# Side-chain changes in a minibinder against an ImmA/IrrE family metallo-endopeptidase

A phenylalanine on a β-strand, with charged neighbours around it, is the landmark of this site on an ImmA/IrrE family metallo-endopeptidase from Sphingomonadales. Nearby, a target helix offers a row of alanines and leucines, and a 67-residue minibinder spans both areas. All structures and binding outcomes here are predictions, with no experiment behind them.

Target sequence: MLLDDLHMLDAKEQNRRRRIEAEANRFAAALLMPVPRLRSVLASRRPSLTEIVRLADEFDVSKEAMARSYVEAHREAVAVILCRLGRIVRIYRNERHFPWIVPSVGGPIPPGSIGHSFGLEPGKFSEIEECDADTWLSECDVRRVEILTEQLLAQRGGFAMLLLHAEVSDKDEDGDERGALYALP

Starting binder: MDERLFEELQRALRRRGPAPFRAYSEDERAEAAERGRPPSYFGEGSPEPASVRIARIVADVVARVLP

Predicted starting complex, target first:
Amino acid sequence: MLLDDLHMLDAKEQNRRRRIEAEANRFAAALLMPVPRLRSVLASRRPSLTEIVRLADEFDVSKEAMARSYVEAHREAVAVILCRLGRIVRIYRNERHFPWIVPSVGGPIPPGSIGHSFGLEPGKFSEIEECDADTWLSECDVRRVEILTEQLLAQRGGFAMLLLHAEVSDKDEDGDERGALYALP
Amino acid sequence: MDERLFEELQRALRRRGPAPFRAYSEDERAEAAERGRPPSYFGEGSPEPASVRIARIVADVVARVLP
């Protein structure tokens, strides 16, 4: 068997294992944090890390598990960045509402973010602070965002959780865009 | 699903589940980092895959709750 054949077989097995792991995690999340129940307690509440921590305690799960489910269940455009020592470890993005986040996992927290450098002790929250949208978003997507805010929770071991909340424009981009939509096949 | 079975599964997952579903995973992560070990949010490097752990938890709960 050629070395390349061994690597290909190993890659296929790793992909299958990753799929099985993802399915198992989705099953567990659905049992612990059922979306209908989570959505019922999110109604009329402003996104905040204090809410994520409170809900993690209420549902008796880690802050990170709640952050993932919170972002997915929330009707507003929210995302959570898990980071350590100024580097991005994980990105949870509400794909339905929150624009693509340009910095990559493994890369640095951008200098324009409160997550780049902070003096908070573990367990402490920052205030919710406005952030320039181009810190996290492409030039194209910045045009759709009226306000981007950040909030940070410092954690032990140099870890931190960063909440992004975008107020995305609901306005039609252009009346001509609706005209283009009227040009159906 | 039986309400009792559902509640027992939730309890077991919260106590013994993969790291993201345990409330104490933050402390475990911080302690690993203090020892200079690679940081892990979700049990990377764990000797037991999440799928195996969840399956064992389900089997244990079913055996305990159902006659």

Each round alters the reference, meaning the best binder so far, and is compared with it. Changed residues always belong to the binder.

## Round 1: R14M

Arg14, in the binder's first helix, lies against target Leu32 and Asp60 and hydrogen-bonds to the backbone of target Phe59. With methionine there, predicted affinity falls sharply. The variant cannot be placed reliably on the target. Methionine is long and flexible too, so the missing charge and hydrogen-bond donors are the likely cause.

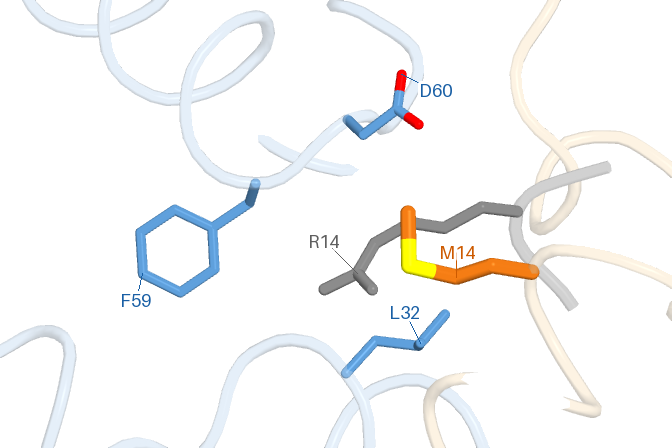
R14M near target Leu32, Phe59 and Asp60, with the old side chain gray, the new one orange and target residues blue. In every panel, a dashed line is a polar contact in that particular model; the text follows the consensus of the predictions, so the two can differ.

## Round 2: F21V and I54F

Phe21 reaches from a binder loop to target Asn25, Ala28, Ala29, Leu32, Met33 and Ala65, while Ile54 in the third helix meets target Ala24 and Phe27. The pair comes out far behind in the prediction, with no dependable binding mode. Valine may leave a gap, phenylalanine may crowd its neighbours, or both.

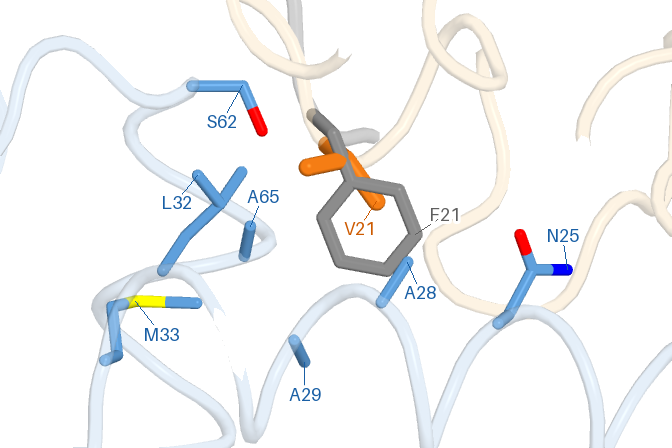
F21V among target Asn25, Ala28, Ala29, Leu32, Met33, Ser62 and Ala65.

## Round 3: F6Y and Q10G

In the first helix, Phe6 rests on target Leu31, and Gln10 hydrogen-bonds to that leucine's backbone and touches target Leu32. This variant is predicted to bind worse, and its position is uncertain. Glycine removes a hydrogen-bonding side chain and tends to loosen helices, but tyrosine's hydroxyl could share the blame.

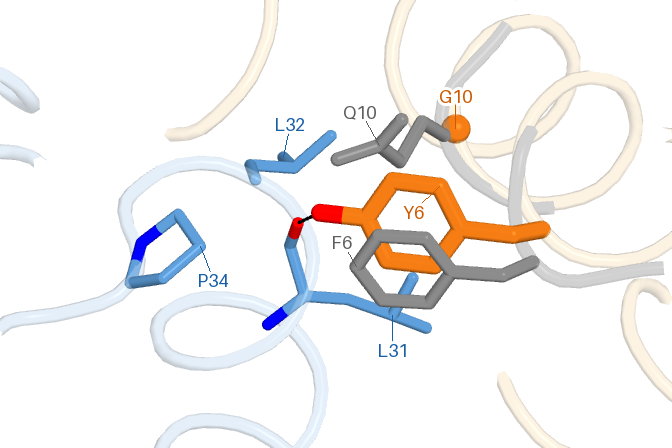
F6Y and Q10G beside target Leu31, Leu32 and Pro34.

## Round 4: P18K and A50K

Loop residue Pro18 has no lasting target contact, and Ala50 in the third helix makes a backbone hydrogen bond to target Glu21. Predicted binding is weaker with the two lysines. No trustworthy complex emerges, and the old contacts don't explain why, since lysine could make the same backbone bond.

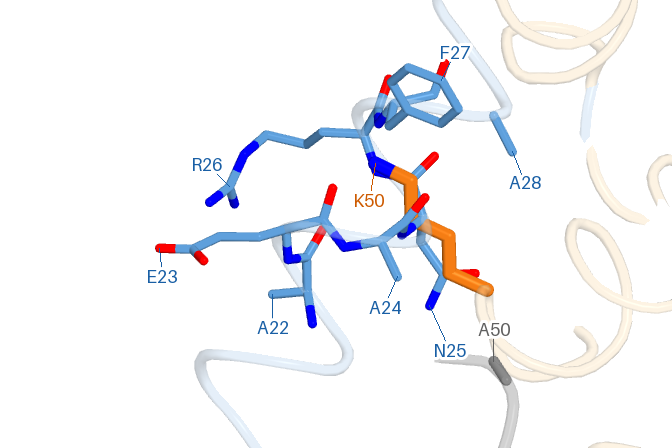
A50K laid onto the earlier design's pose, near target Ala24, Asn25, Arg26 and Phe27.

## Round 5: Y41K

Tyr41, in a binder loop, covers target Glu64, Leu82, Val89 and Phe159. Lysine is predicted to diminish binding, and leaves the docking unresolved. It could in principle pair with the glutamate, but a thin, charged chain is probably a poor substitute for a ring on this largely nonpolar patch.

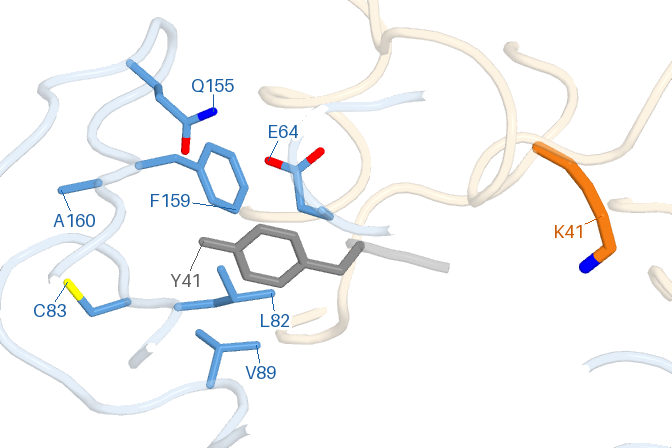
Y41K laid onto the earlier design's pose, near target Glu64, Leu82, Val89 and Phe159.

## Round 6: R14Y

Tyrosine now replaces Arg14, taking its place by target Leu32, Phe59 and Asp60. Predicted affinity drops steeply, and no clear arrangement results. Taken with methionine, this suggests that neither bulk nor a hydroxyl replaces a positive hydrogen-bond donor beside the target's aspartate.

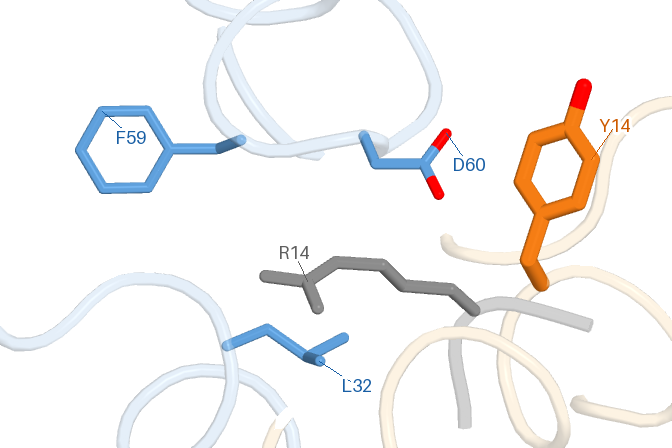
R14Y beside target Leu32, Phe59 and Asp60.

## Round 7: L13A

Leu13, in the first helix, nestles against target Ala28, Leu31 and Leu32. The alanine variant is predicted to bind much worse and has no settled placement. Alanine suits a helix well, so the loss of buried nonpolar surface is the likelier cause.

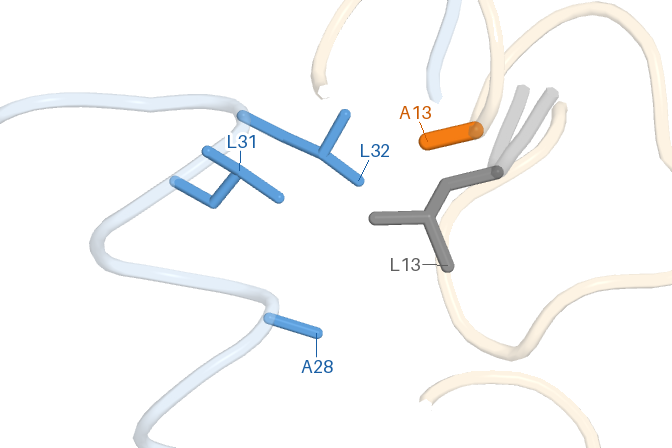
L13A facing target Ala28, Leu31 and Leu32.

## Round 8: P20E and A50D

Loop residue Pro20 and helical Ala50 hydrogen-bond through their backbones to target Ser62 and Glu21, respectively. With both made acidic, predicted affinity rises, and this becomes the reference.

Both backbone bonds survive. Asp50 adds packing and a hydrogen bond with target Asn25, despite the like charge of target Glu21 nearby. Binder Phe21 gains a backbone-to-backbone bond with target Ser62, while binder Gln10 slips off target Leu32. The new bonds may explain the gain, but neither change can be credited alone.

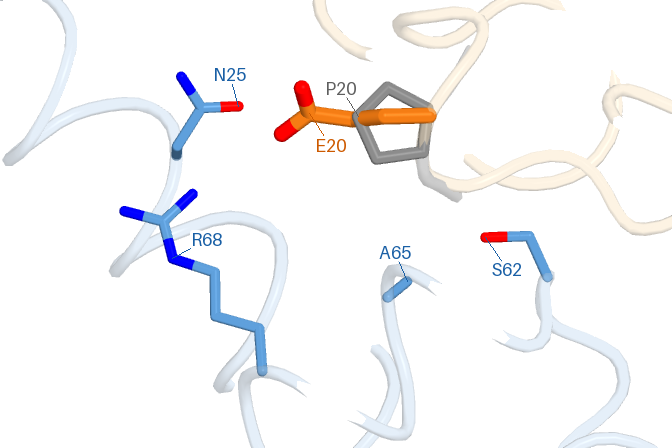
P20E near target Asn25, Ser62, Ala65 and Arg68.

## Round 9: L9Q

Leu9, in the first helix, leans on target Leu31. Glutamine comes out a long way behind in the prediction, without a credible docked structure. A polar amide probably serves poorly against leucine, and it may also disturb the binder's own packing.

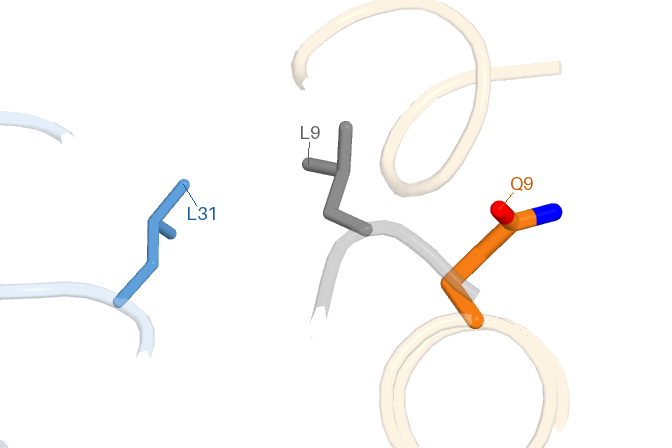
L9Q laid onto the earlier design's pose, next to target Leu31.

## Round 10: F21T

Binder Phe21 still sits among target Asn25, Ala28, Ala29, Leu32, Met33 and Ala65, with its backbone bonded to target Ser62. Predicted binding is far weaker with threonine, and the complex is poorly defined. This lone change shows that the position matters, presumably because a small polar side chain cannot fill the ring's space.

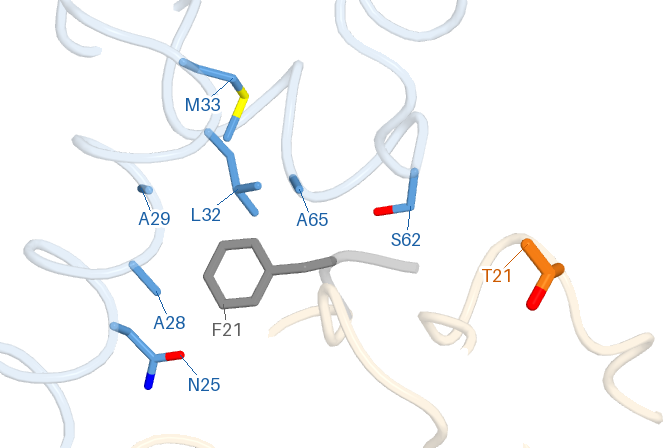
F21T laid onto the earlier design's pose, among target Asn25, Ala28, Ala29, Leu32, Met33 and Ala65.

## Round 11: E26R and P49I

Glu26, in the second helix, forms a salt bridge with target Lys63 and touches target Gln155. Loop residue Pro49 only grazes target Glu21. Together the changes are predicted to diminish binding greatly, and no reliable geometry is found. Arginine facing lysine is a plausible culprit, though losing proline could also reshape the loop.

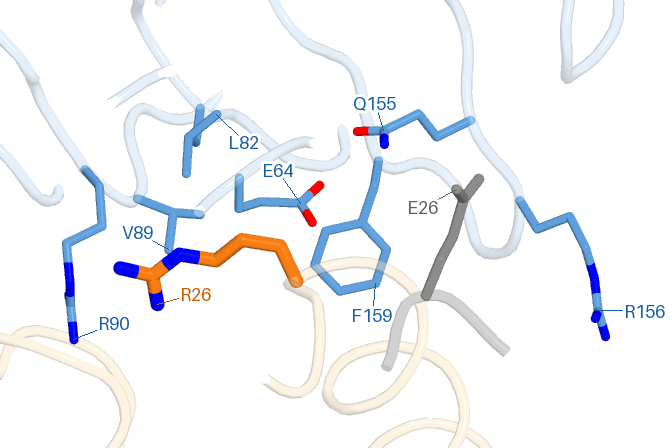
E26R laid onto the earlier design's pose, near target Glu64, Gln155, Arg156 and Phe159.

## Round 12: Y24D

Tyr24, in the second helix, makes no persistent contact with the target. Aspartate is predicted to boost binding, so it is carried forward in the new reference.

Asp24 also stays clear of the target, and binder Arg14 loses its contact with target Leu32. The contacts don't explain the gain. Aspartate often stabilizes the start of a helix, which is one possibility.

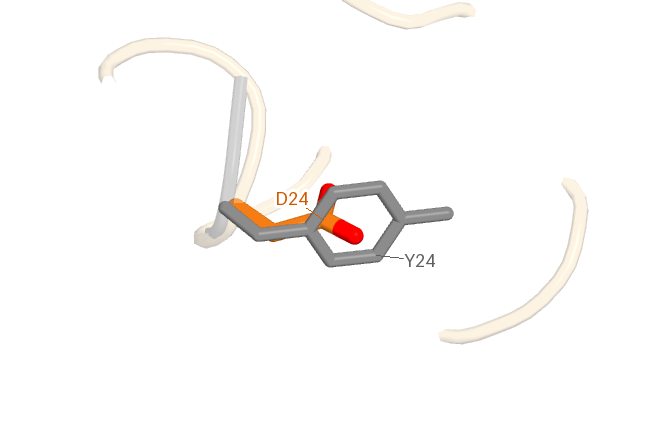
Y24D, with no target residue close enough to be drawn.

## Round 13: F21L and A23Y

Binder Phe21 now contacts target Asn25, Ala28, Ala29, Leu32 and Ala65, and its loop neighbour Ala23 touches target Val61. The double change is predicted to bind far worse.

Leu21 keeps the backbone bond to target Ser62 but packs only against Leu32, and Tyr23 merely brushes target Asp60, Val61 and Ser62. Binder Arg14 regains target Leu32, while binder Val58 loses target Phe27. An underfilled pocket would fit the earlier results at position 21, though Tyr23 may contribute.

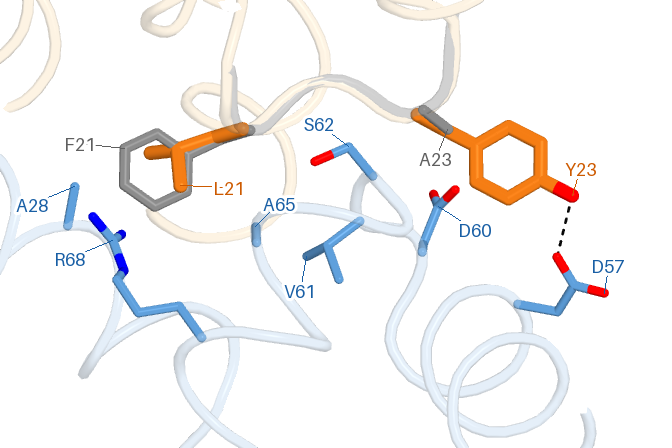
F21L and A23Y near target Ala28, Asp60, Val61, Ser62 and Ala65.

## Round 14: F21Y and G43Q

Binder Phe21 occupies the same pocket, and loop residue Gly43 lightly touches target Arg90. This variant comes out behind in the prediction.

Tyr21 keeps the ring's contacts, reaches target Met33 and hydrogen-bonds to target Asn25, while Gln43 finds no regular partner. Binder Arg14, Pro39 and Tyr41 pick up target Leu32, Arg84 and Leu82, respectively, and binder Ile54 loses target Ala28. Added contacts need not help: burying a hydroxyl may be costly, or the loop may need glycine's flexibility.

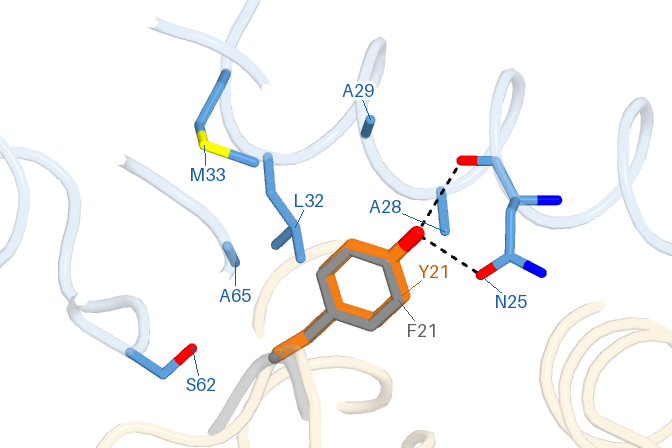
F21Y among target Asn25, Ala28, Ala29, Leu32, Met33, Ser62 and Ala65.

## Round 15: P39E and D50A

Loop residue Pro39 lies on target Phe159. Asp50 touches target Asn25 and keeps its backbone bond to target Glu21. With both replaced, predicted affinity falls.

Glu39 has no stable target contact, and Ala50 retains only the backbone bond. Either loss could be responsible, so the value of Asp50 by itself remains open.

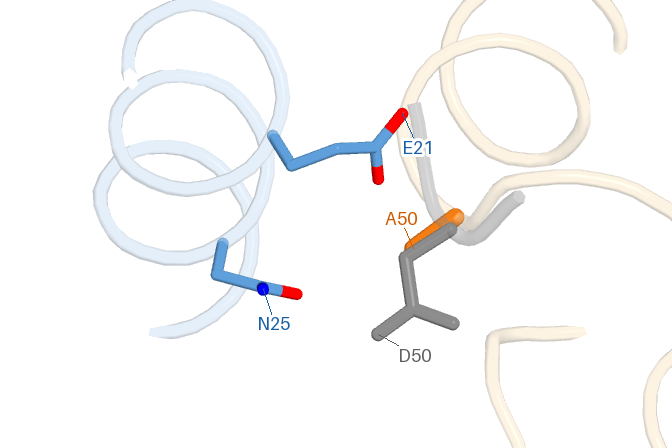
D50A beside target Glu21 and Asn25.

## The resulting design

The best design is the reference from round 12, carrying P20E, Y24D and A50D. Its predicted binding is far stronger than the starting binder's, and its interface is modelled with confidence.

Final binder: MDERLFEELQRALRRRGPAEFRADSEDERAEAAERGRPPSYFGEGSPEPDSVRIARIVADVVARVLP

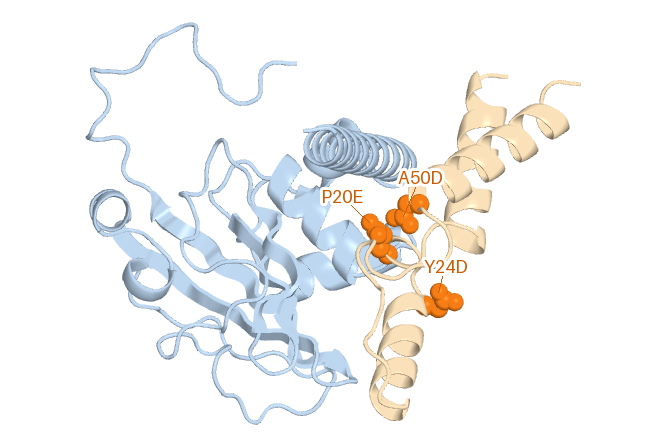
The whole final complex, with the target pale blue, the binder pale orange and the side chains that differ from the start as orange spheres.

## What this target wants from a binder

The predictions favor nonpolar cover for target Ala28, Leu31 and Leu32, supplied by binder Leu9, Leu13 and Phe21. They also favor Arg14 beside target Phe59 and Asp60. Single changes support each of these. Tyrosine beats lysine at binder position 41, although its contacts do not persist in the final model.

With less direct evidence, they favor Pro39 on target Phe159, Gln10 at the backbone of target Leu31, and Ile54 and Val58 on target Phe27. Charges are matched: binder Glu26 meets target Lys63, binder Arg29 meets target Glu64, and binder Asp27 and Glu34 meet target Arg156. Acidic residues are favored at binder positions 20 and 50 as a pair, and at 24 away from the interface.

The changes to avoid, on these predictions, are smaller or more polar side chains at the nonpolar anchors, an uncharged replacement for Arg14 and, probably, a charge reversal opposite target Lys63.